Side-chain swaps in a nanobody against a Cytophagales HEPN protein

The target is a HEPN domain-containing protein from Cytophagales, possibly just one domain of it: METLQINTTFDKGEEFLAVAHHALNYADQEDTAYMVCTNAKSALSNYLISFLDHYGERVYSEDPEVLLNQCRELSGNYFDLHIHELKRWQNGEIDASINLGKQVVFMAEFARELMVCELI

The starting nanobody, numbered sequentially along its chain, is: QVQLQESGGGLVQPGGSLRLSCAASGRTSGIKFVSWFRQAPGKEREFVAVAAWNDDIAFYADSVQGRFTVSRDDAKNTVYLQMNSLKPEDTAVYYCAIISPISEYEARQYWGQGTQVTVSA

Predicted starting complex, target first:
Amino acid sequence: METLQINTTFDKGEEFLAVAHHALNYADQEDTAYMVCTNAKSALSNYLISFLDHYGERVYSEDPEVLLNQCRELSGNYFDLHIHELKRWQNGEIDASINLGKQVVFMAEFARELMVCELI
Amino acid sequence: QVQLQESGGGLVQPGGSLRLSCAASGRTSGIKFVSWFRQAPGKEREFVAVAAWNDDIAFYADSVQGRFTVSRDDAKNTVYLQMNSLKPEDTAVYYCAIISPISEYEARQYWGQGTQVTVSA
């Protein structure tokens, strides 16, 4: 369990997820939606990178859609997360919101649990 | 340990509806997600939906988006899959599954026994 690559990327995911959860505790304050969305997206990316690194796959992007497609090729449709609203936010089509932030936290947590399941 | 029991399957005509149940018992603390999968004869098991155990957030496979809905009854530790506008292609054994942490770096996936859904004219 002590490969530096896996631990480092997974640990970054844990750090970003913790920040997103902390920001959710202050969801009724201004500008926290951006903090939740940004940190949850970074957590999601790091968990997916950790999964790909475990299987020796090259990582070309930190974009969650690219990473999810790579993960799907390895493990079928377990990573079939619907990321449409996340993409719209990344493209500037919608603003960050607490609801979007909660959705991205969900995605990150699910990716974490699938990655941990696959590492046994 | 956690035990999962699916129910609600059956025979239905195209365009019809069914509601599947997934009841959890045993050590249910720590469950964060419930997933639905299906497997048709001769095919690999396929993702259908995933939902948070304690929240209203759910995600669906493209093939069922807009037709299937996950809901829950917290008092009964039960998650439901409402299946509307059913098609012959939805014919499969449906399974619910959960992921439960064992340690910081290990988790285990638990499956129910499955319930058969058959969509035929």
């Amino acid at each position: 369990m002590e490969t530096l690559q896996i631990n480092t990327t997974f640990d970054k995911g844990e750090e970003f997820l913790a920040v997103a959860h902390h920001a959710l505790n202050y969801a009724d304050q201004e500008d926290t939606a951006y903090m939740v969305c940004t940190n949850a997206k970074s957590a999601l990316s790091n968990y997916l990178i950790s999964f790909l690194d475990h299987y020796g796959e090259r990582v070309y992007s930190e974009d969650p859609e690219v990473l999810l497609n790579q993960c799907r090729e390895l493990s079928g449709n377990y990573f079939d997360l619907h990321i449409h609203e996340l993409k719209r936010w990344q493209n500037g089509e919608i603003d960050a919101s607490i609801n979007l932030g909660k959705q991205v936290v969900f995605m990150a947590e699910f990716a974490r649990e699938l990655m941990v399941c696959e590492l046994i | 340990q956690v035990q999962l029991q699916e129910s609600g399957g059956g025979l239905v005509q195209p365009g019809g509806s069914l509601r599947l149940s997934c009841a959890a018992s045993g050590r249910t603390s720590g469950i964060k997600f419930v997933s639905w999968f299906r497997q048709a004869p001769g095919k690999e098991r396929e993702f259908v939906a995933v939902a948070a155990w304690n929240d209203d957030i759910a995600f669906y496979a493209d093939s069922v988006q807009g037709r299937f809905t996950v809901s829950r009854d917290d008092a009964k530790n039960t998650v439901y899959l409402q299946m509307n506008s059913l098609k012959p292609e939805d014919t499969a054994v449906y399974y619910c599954a959960i992921i439960s942490p064992i340690s910081e770096y290990e988790a285990r996936q638990y499956w129910g026994q499955g319930t058969q859904v058959t969509v035929s004219a």

All structures and binding outcomes here are computed, and none is measured.

The first mutant is p.Val50Pro in CDR2, where the valine rests on the target's Phe106 and Phe110. The modelled interface deteriorates sharply, and no reliable pose emerges. Proline lacks a backbone NH and may distort the strand that presents this position to the two rings.

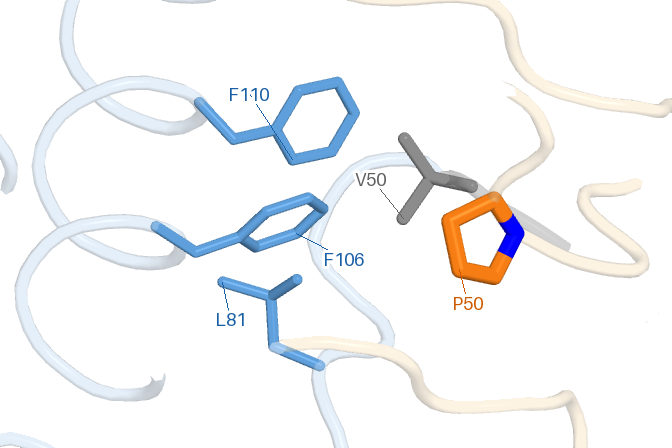
The p.Val50Pro swap, overlaid on the earlier pose near target Phe106 and Phe110, with the old side chain gray, the new one orange and target residues blue. In every panel, a dashed line is a polar contact in that particular model; the text counts only contacts that most of the models share.

Next is p.Phe33Leu/p.Glu106Asp. The binder's Phe33, in CDR1, lies against target Phe106, Glu109, Phe110 and Glu113, while its Glu106, in CDR3, touches target Ile120. The modelled interface deteriorates badly, leaving the binder's placement uncertain. Losing a broad aromatic contact is a plausible cause, but the two swaps cannot be separated.

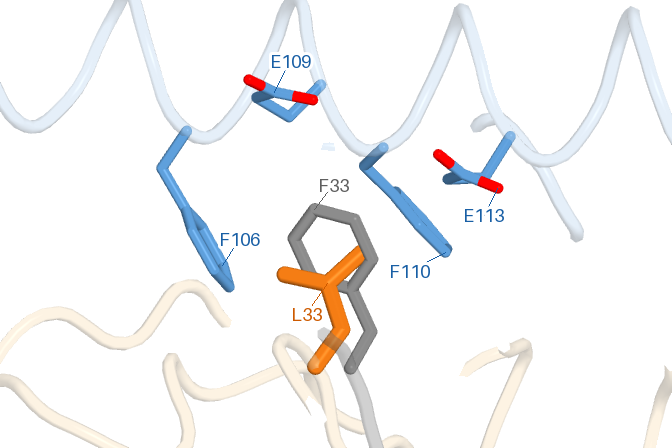
The p.Phe33Leu swap with target Phe106, Glu109, Phe110 and Glu113.

In p.Phe59Trp/p.Ile99Glu, the CDR2 phenylalanine starts out against target His82, Gln103, Phe106 and Met107, and the CDR3 isoleucine against Glu113, Leu114 and Cys117. Deterioration of the modelled interface is severe, with no dependable pose. The larger ring may not fit, or the new carboxylate may be poorly suited to a partly nonpolar site beside target Glu113.

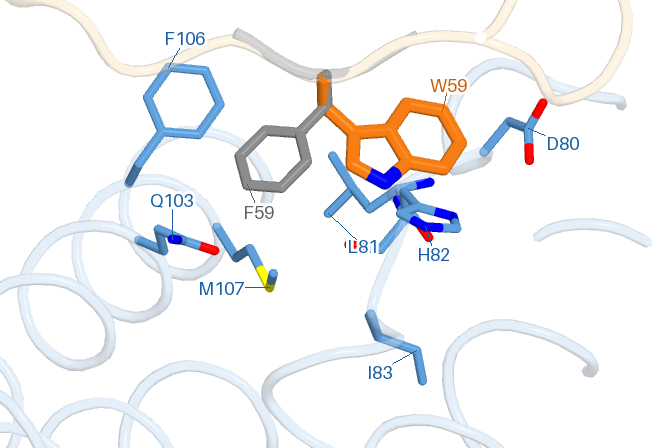
The p.Phe59Trp swap, overlaid on the earlier pose near target His82, Gln103, Phe106 and Met107.

The swap p.Pro101Val replaces a CDR3 proline that has no consistent contact with the target. The modelled interface improves, and this mutant becomes the incumbent. Val101 now leans on target Glu113, while the binder's Glu104 comes near the like-charged target Glu14. The added packing, perhaps helped by a freer loop backbone, seems to outweigh that repulsion.

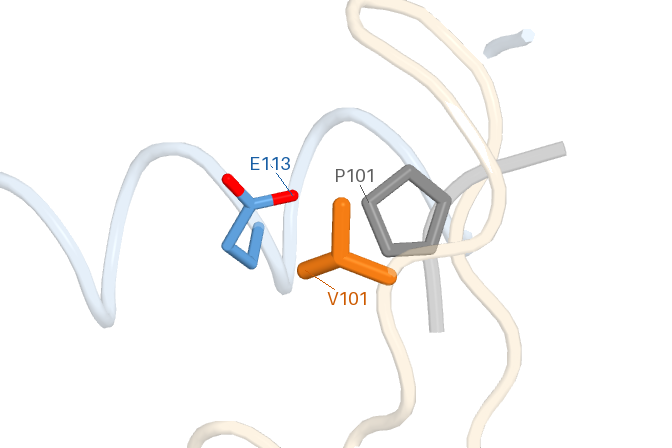
The p.Pro101Val swap beside target Glu113.

With p.Tyr105Phe, a CDR3 ring that sits on target Phe10 loses its hydroxyl. The modelled interface holds about level, so the incumbent stays. Phenylalanine keeps the same contact, suggesting that the hydroxyl contributes little.

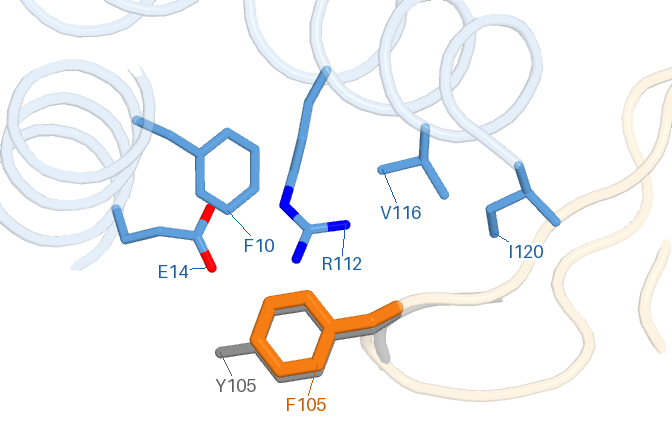
The p.Tyr105Phe swap with target Phe10 and nearby residues.

Also in CDR3, p.Ala107Leu enlarges an alanine that touches target Val116. Here the modelled interface deteriorates steeply, and the complex cannot be placed with confidence. The alanine probably occupies a gap too tight for leucine, even though both are hydrophobic.

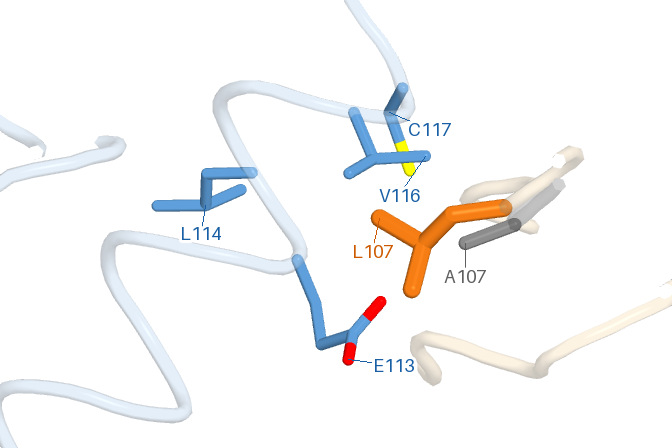
The p.Ala107Leu swap, overlaid on the earlier pose near target Glu113, Leu114, Val116 and Cys117.

The mutant p.Val50Ser changes the CDR2 valine that lies on target Phe106 and Phe110. The modelled interface deteriorates. Serine only grazes the two rings, and target His82 trades a hydrogen bond with binder Asp62 for one with the backbone of binder Tyr60. A small polar side chain likely covers this aromatic patch too poorly.

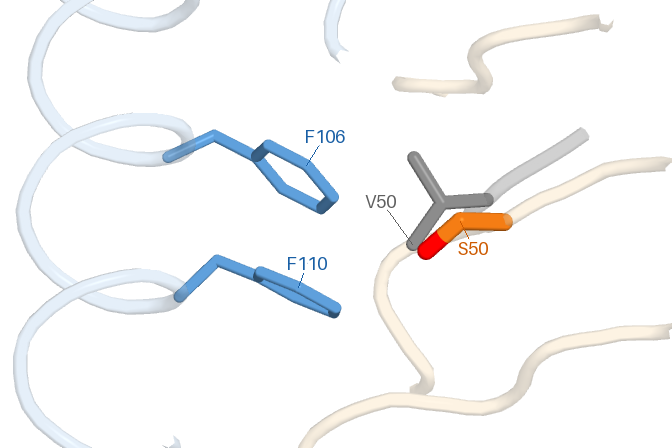
The p.Val50Ser swap with target Phe106 and Phe110.

In CDR1, p.Ser35Ile replaces a serine that just brushes target Phe110. The modelled interface is essentially unchanged, and the swap is not kept. Ile35 packs against Phe110, and target Tyr78 gains packing from binder Phe37 and a hydrogen bond from binder Gln109. However, binder Ile99 loses touch with target Glu113, so gains and losses may cancel.

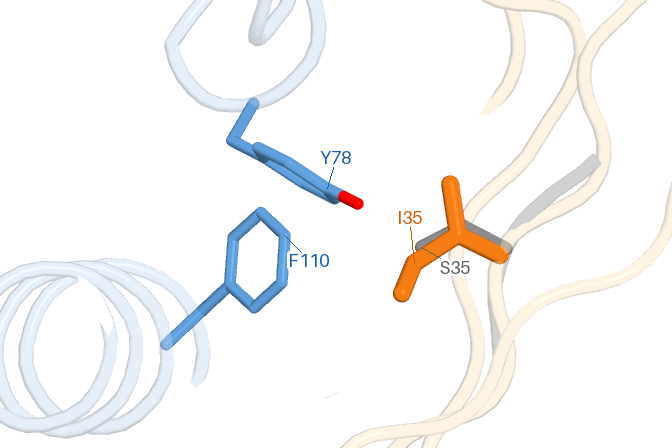
The p.Ser35Ile swap with target Tyr78 and Phe110.

The swap p.Ile99Phe puts a ring in place of the CDR3 isoleucine nestled among target Phe110, Glu113, Leu114 and Cys117. The modelled interface deteriorates greatly, and no trustworthy pose is found. Since the position stays hydrophobic, the bulk and flat shape of the ring are the likely problem.

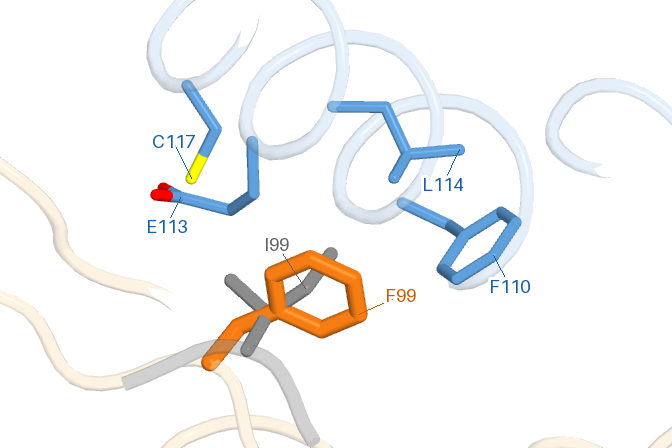
The p.Ile99Phe swap among target Phe110, Glu113, Leu114 and Cys117.

Next, p.Phe33Tyr adds a hydroxyl to the CDR1 ring lying across target Phe106, Glu109, Phe110 and Glu113. The result is a deterioration of the modelled interface. Tyrosine keeps those contacts, but the neighboring binder Lys32 loses its salt bridge to target Glu113. That loss may contribute, as may the cost of burying a hydroxyl, though the contacts do not settle the cause.

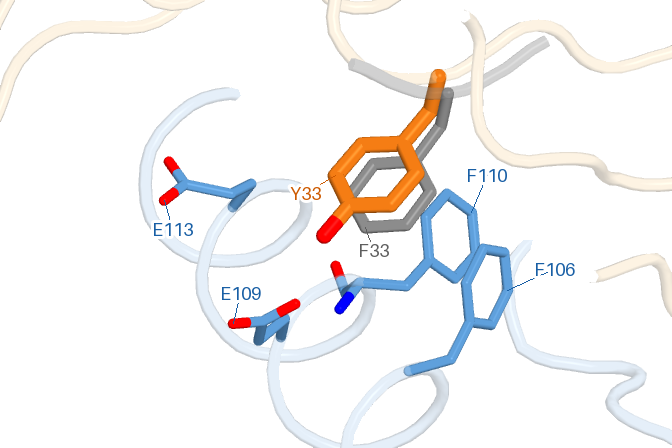
The p.Phe33Tyr swap with target Phe106, Glu109, Phe110 and Glu113.

The mutant p.Ala52Tyr/p.Glu104Arg alters both CDR2 and CDR3. Ala52 touches target Phe106, while Glu104 sits near target Glu14 and makes a backbone hydrogen bond to target Arg112. The modelled interface improves, and both swaps join Val101 in the incumbent. Tyr52 keeps the Phe106 contact and adds a hydrogen bond to target Glu109. Arg104 retains the backbone bond and removes the repulsion with Glu14, though it now lies near the like-charged Arg112. Either swap could account for the gain, which comes even though binder Lys32 loses its salt bridge to target Glu113.

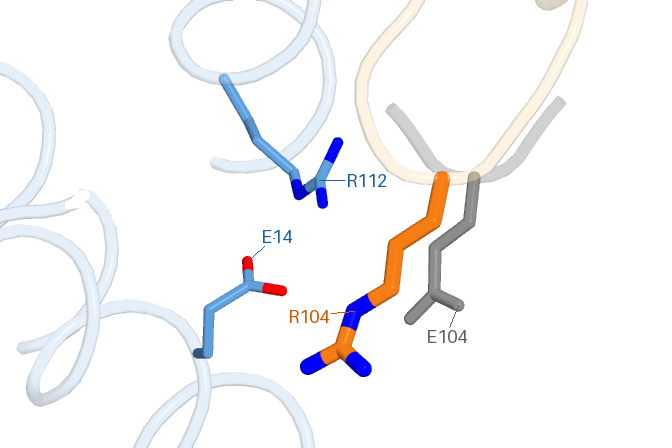
The p.Glu104Arg swap with target Glu14 and Arg112.

With p.Tyr52Glu, an acid replaces the CDR2 tyrosine that rests on target Phe106 and hydrogen bonds to target Glu109. The modelled interface deteriorates. Glu52 still touches Phe106, and binder Phe37 picks up target Tyr78, but the hydrogen bond gives way to two negative charges close together. This site appears to prefer a neutral donor to an acid.

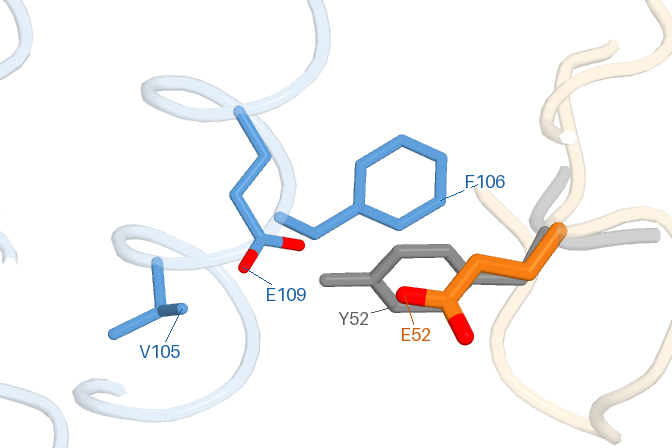
The p.Tyr52Glu swap with target Val105, Phe106 and Glu109.

The swap p.Gln109Arg changes a CDR3 glutamine that only skims target Asn77 and Cys117. The modelled interface improves, making this the incumbent. Arg109 forms a salt bridge with target Asp80, which also gains a hydrogen bond and packing from binder Ser35 and packing from framework Phe37. Binder Asp62 gives up its hydrogen bond to target His82. The long, positive side chain probably anchors the Asp80 loop where the other binder residues can engage it.

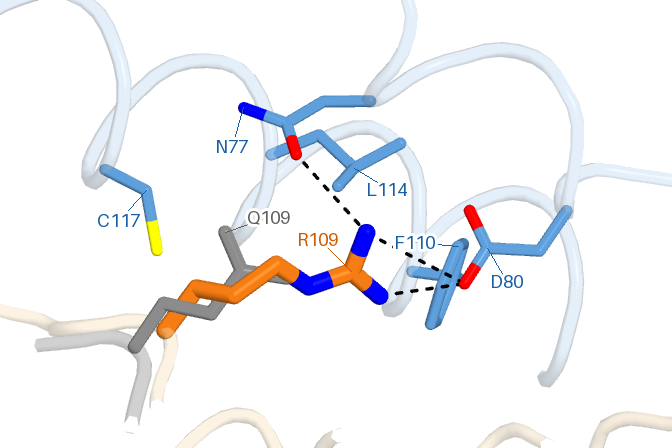
The p.Gln109Arg swap with target Asn77, Asp80 and Cys117.

In p.Ile99Ala, the CDR3 isoleucine, which now lies against target Phe110 and Leu114, is cut back to a methyl group. The modelled interface deteriorates heavily. Alanine touches target Glu113 instead, binder Ser35 loses its hold on target Asp80, and binder Val101 leaves Glu113. With phenylalanine also poorly tolerated, this looks like a site that must be filled closely, and whose filling supports contacts around it.

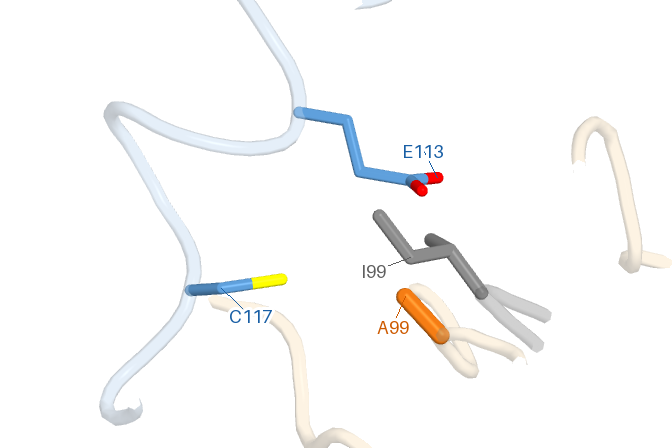
The p.Ile99Ala swap near target Glu113 and Cys117, with the old binder overlaid on the new pose.

The mutant p.Ser35Gly/p.Ile99Val shortens the CDR1 serine bonded to target Asp80 and the CDR3 isoleucine on target Phe110 and Leu114. A large deterioration of the modelled interface follows. Glycine makes no lasting contact, and valine only brushes target Glu113 and Cys117. Binder Tyr105 loses target Leu4, although binder Lys32 regains its salt bridge to Glu113. Both swaps give up contacts that may matter, so neither can be singled out.

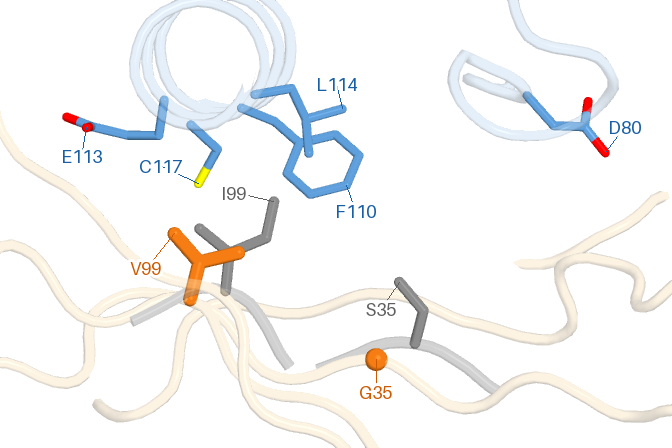
The p.Ser35Gly/p.Ile99Val swaps with target Asp80, Phe110, Glu113, Leu114 and Cys117.

The swap p.Tyr105Asp replaces the CDR3 ring that now lies against target Leu4, Ile6 and Phe10. The modelled interface stays much the same, and the incumbent stands. Aspartate leaves that patch and makes only glancing contact with target Val116 and Ile120. Together with the neutral phenylalanine swap, this suggests that the ring's packing adds little to predicted binding.

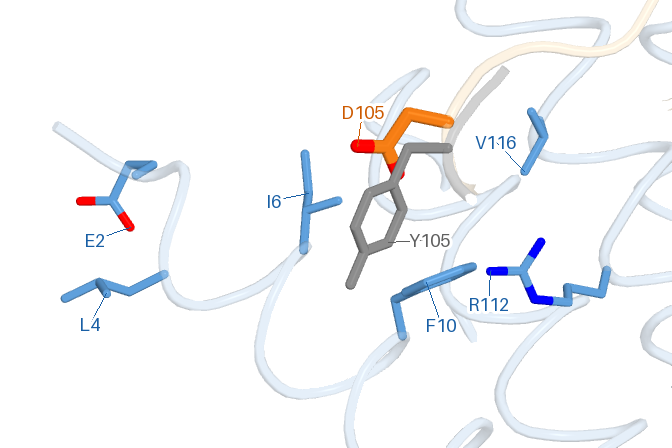
The p.Tyr105Asp swap with target Leu4, Ile6, Phe10 and Val116.

In p.Ser35Tyr/p.Ala51Val, the CDR1 serine starts out packed against and hydrogen bonded to target Asp80, and the CDR2 alanine grazes target Phe106. The modelled interface deteriorates sharply. The pose shifts, with Tyr35 lying on target Phe110 and bonding to Glu113, while Val51 still only grazes Phe106. Framework Phe37 and Phe47 both lose target Asp80, and Phe47 also loses His82. New binder contacts with target Tyr78, His82 and the Phe106 backbone do not compensate. The bulky tyrosine may displace the Asp80 loop, but the valine's part is not isolated.

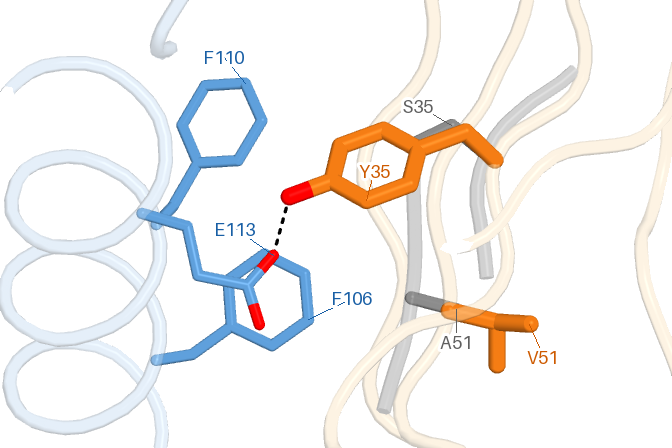
The p.Ser35Tyr/p.Ala51Val swaps near target Phe106, Phe110 and Glu113, with the old binder overlaid on the new pose.

The best design overall carries p.Ala52Tyr/p.Pro101Val/p.Glu104Arg/p.Gln109Arg. Its modelled interface is confidently predicted and greatly improved over the start. In this model, binder Arg104 also forms a salt bridge with target Glu14, and binder Lys32 forms one with target Glu109.

Its sequence is: QVQLQESGGGLVQPGGSLRLSCAASGRTSGIKFVSWFRQAPGKEREFVAVAYWNDDIAFYADSVQGRFTVSRDDAKNTVYLQMNSLKPEDTAVYYCAIISVISRYEARRYWGQGTQVTVSA

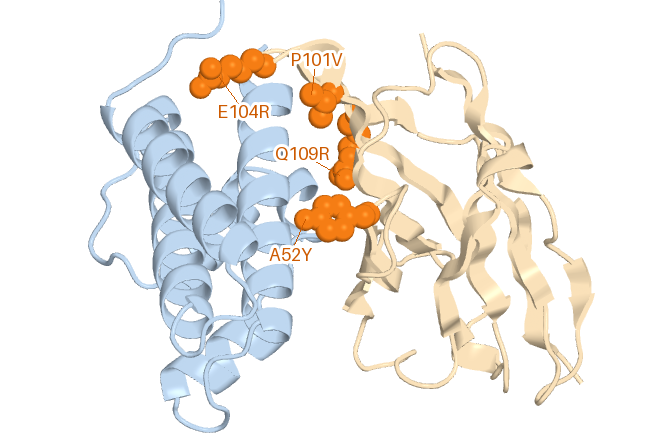
The whole final complex, with the target pale blue, the binder pale orange and side chains that differ from the start as orange spheres.

Against this target, the predictions favor a closely fitted hydrophobic center on the helical face bearing Phe106, Phe110 and Leu114. On the binder, Phe33 does better without a hydroxyl, Val50 supplies compact nonpolar cover, and position 99 prefers isoleucine to either a ring or a methyl group. Binder Ile57 and Phe59 extend this surface, though neither is tested alone. Valine at binder position 101 adds packing against target Glu113, and position 107 appears to need a small side chain.

Around that center, the predictions favor partners for the target's acidic residues. The clearest is binder Arg109 at target Asp80, supported by a small Ser35 and framework Phe37 and Phe47. Binder Tyr52 at target Glu109 and binder Arg104 at target Glu14 are favored as a pair. Binder position 105 is permissive, taking tyrosine, phenylalanine or aspartate. The swaps to avoid are proline or serine at binder position 50, an acid at 52, extra bulk at 99 or 107, and alanine at 99, along with changes that pull the binder away from target Asp80.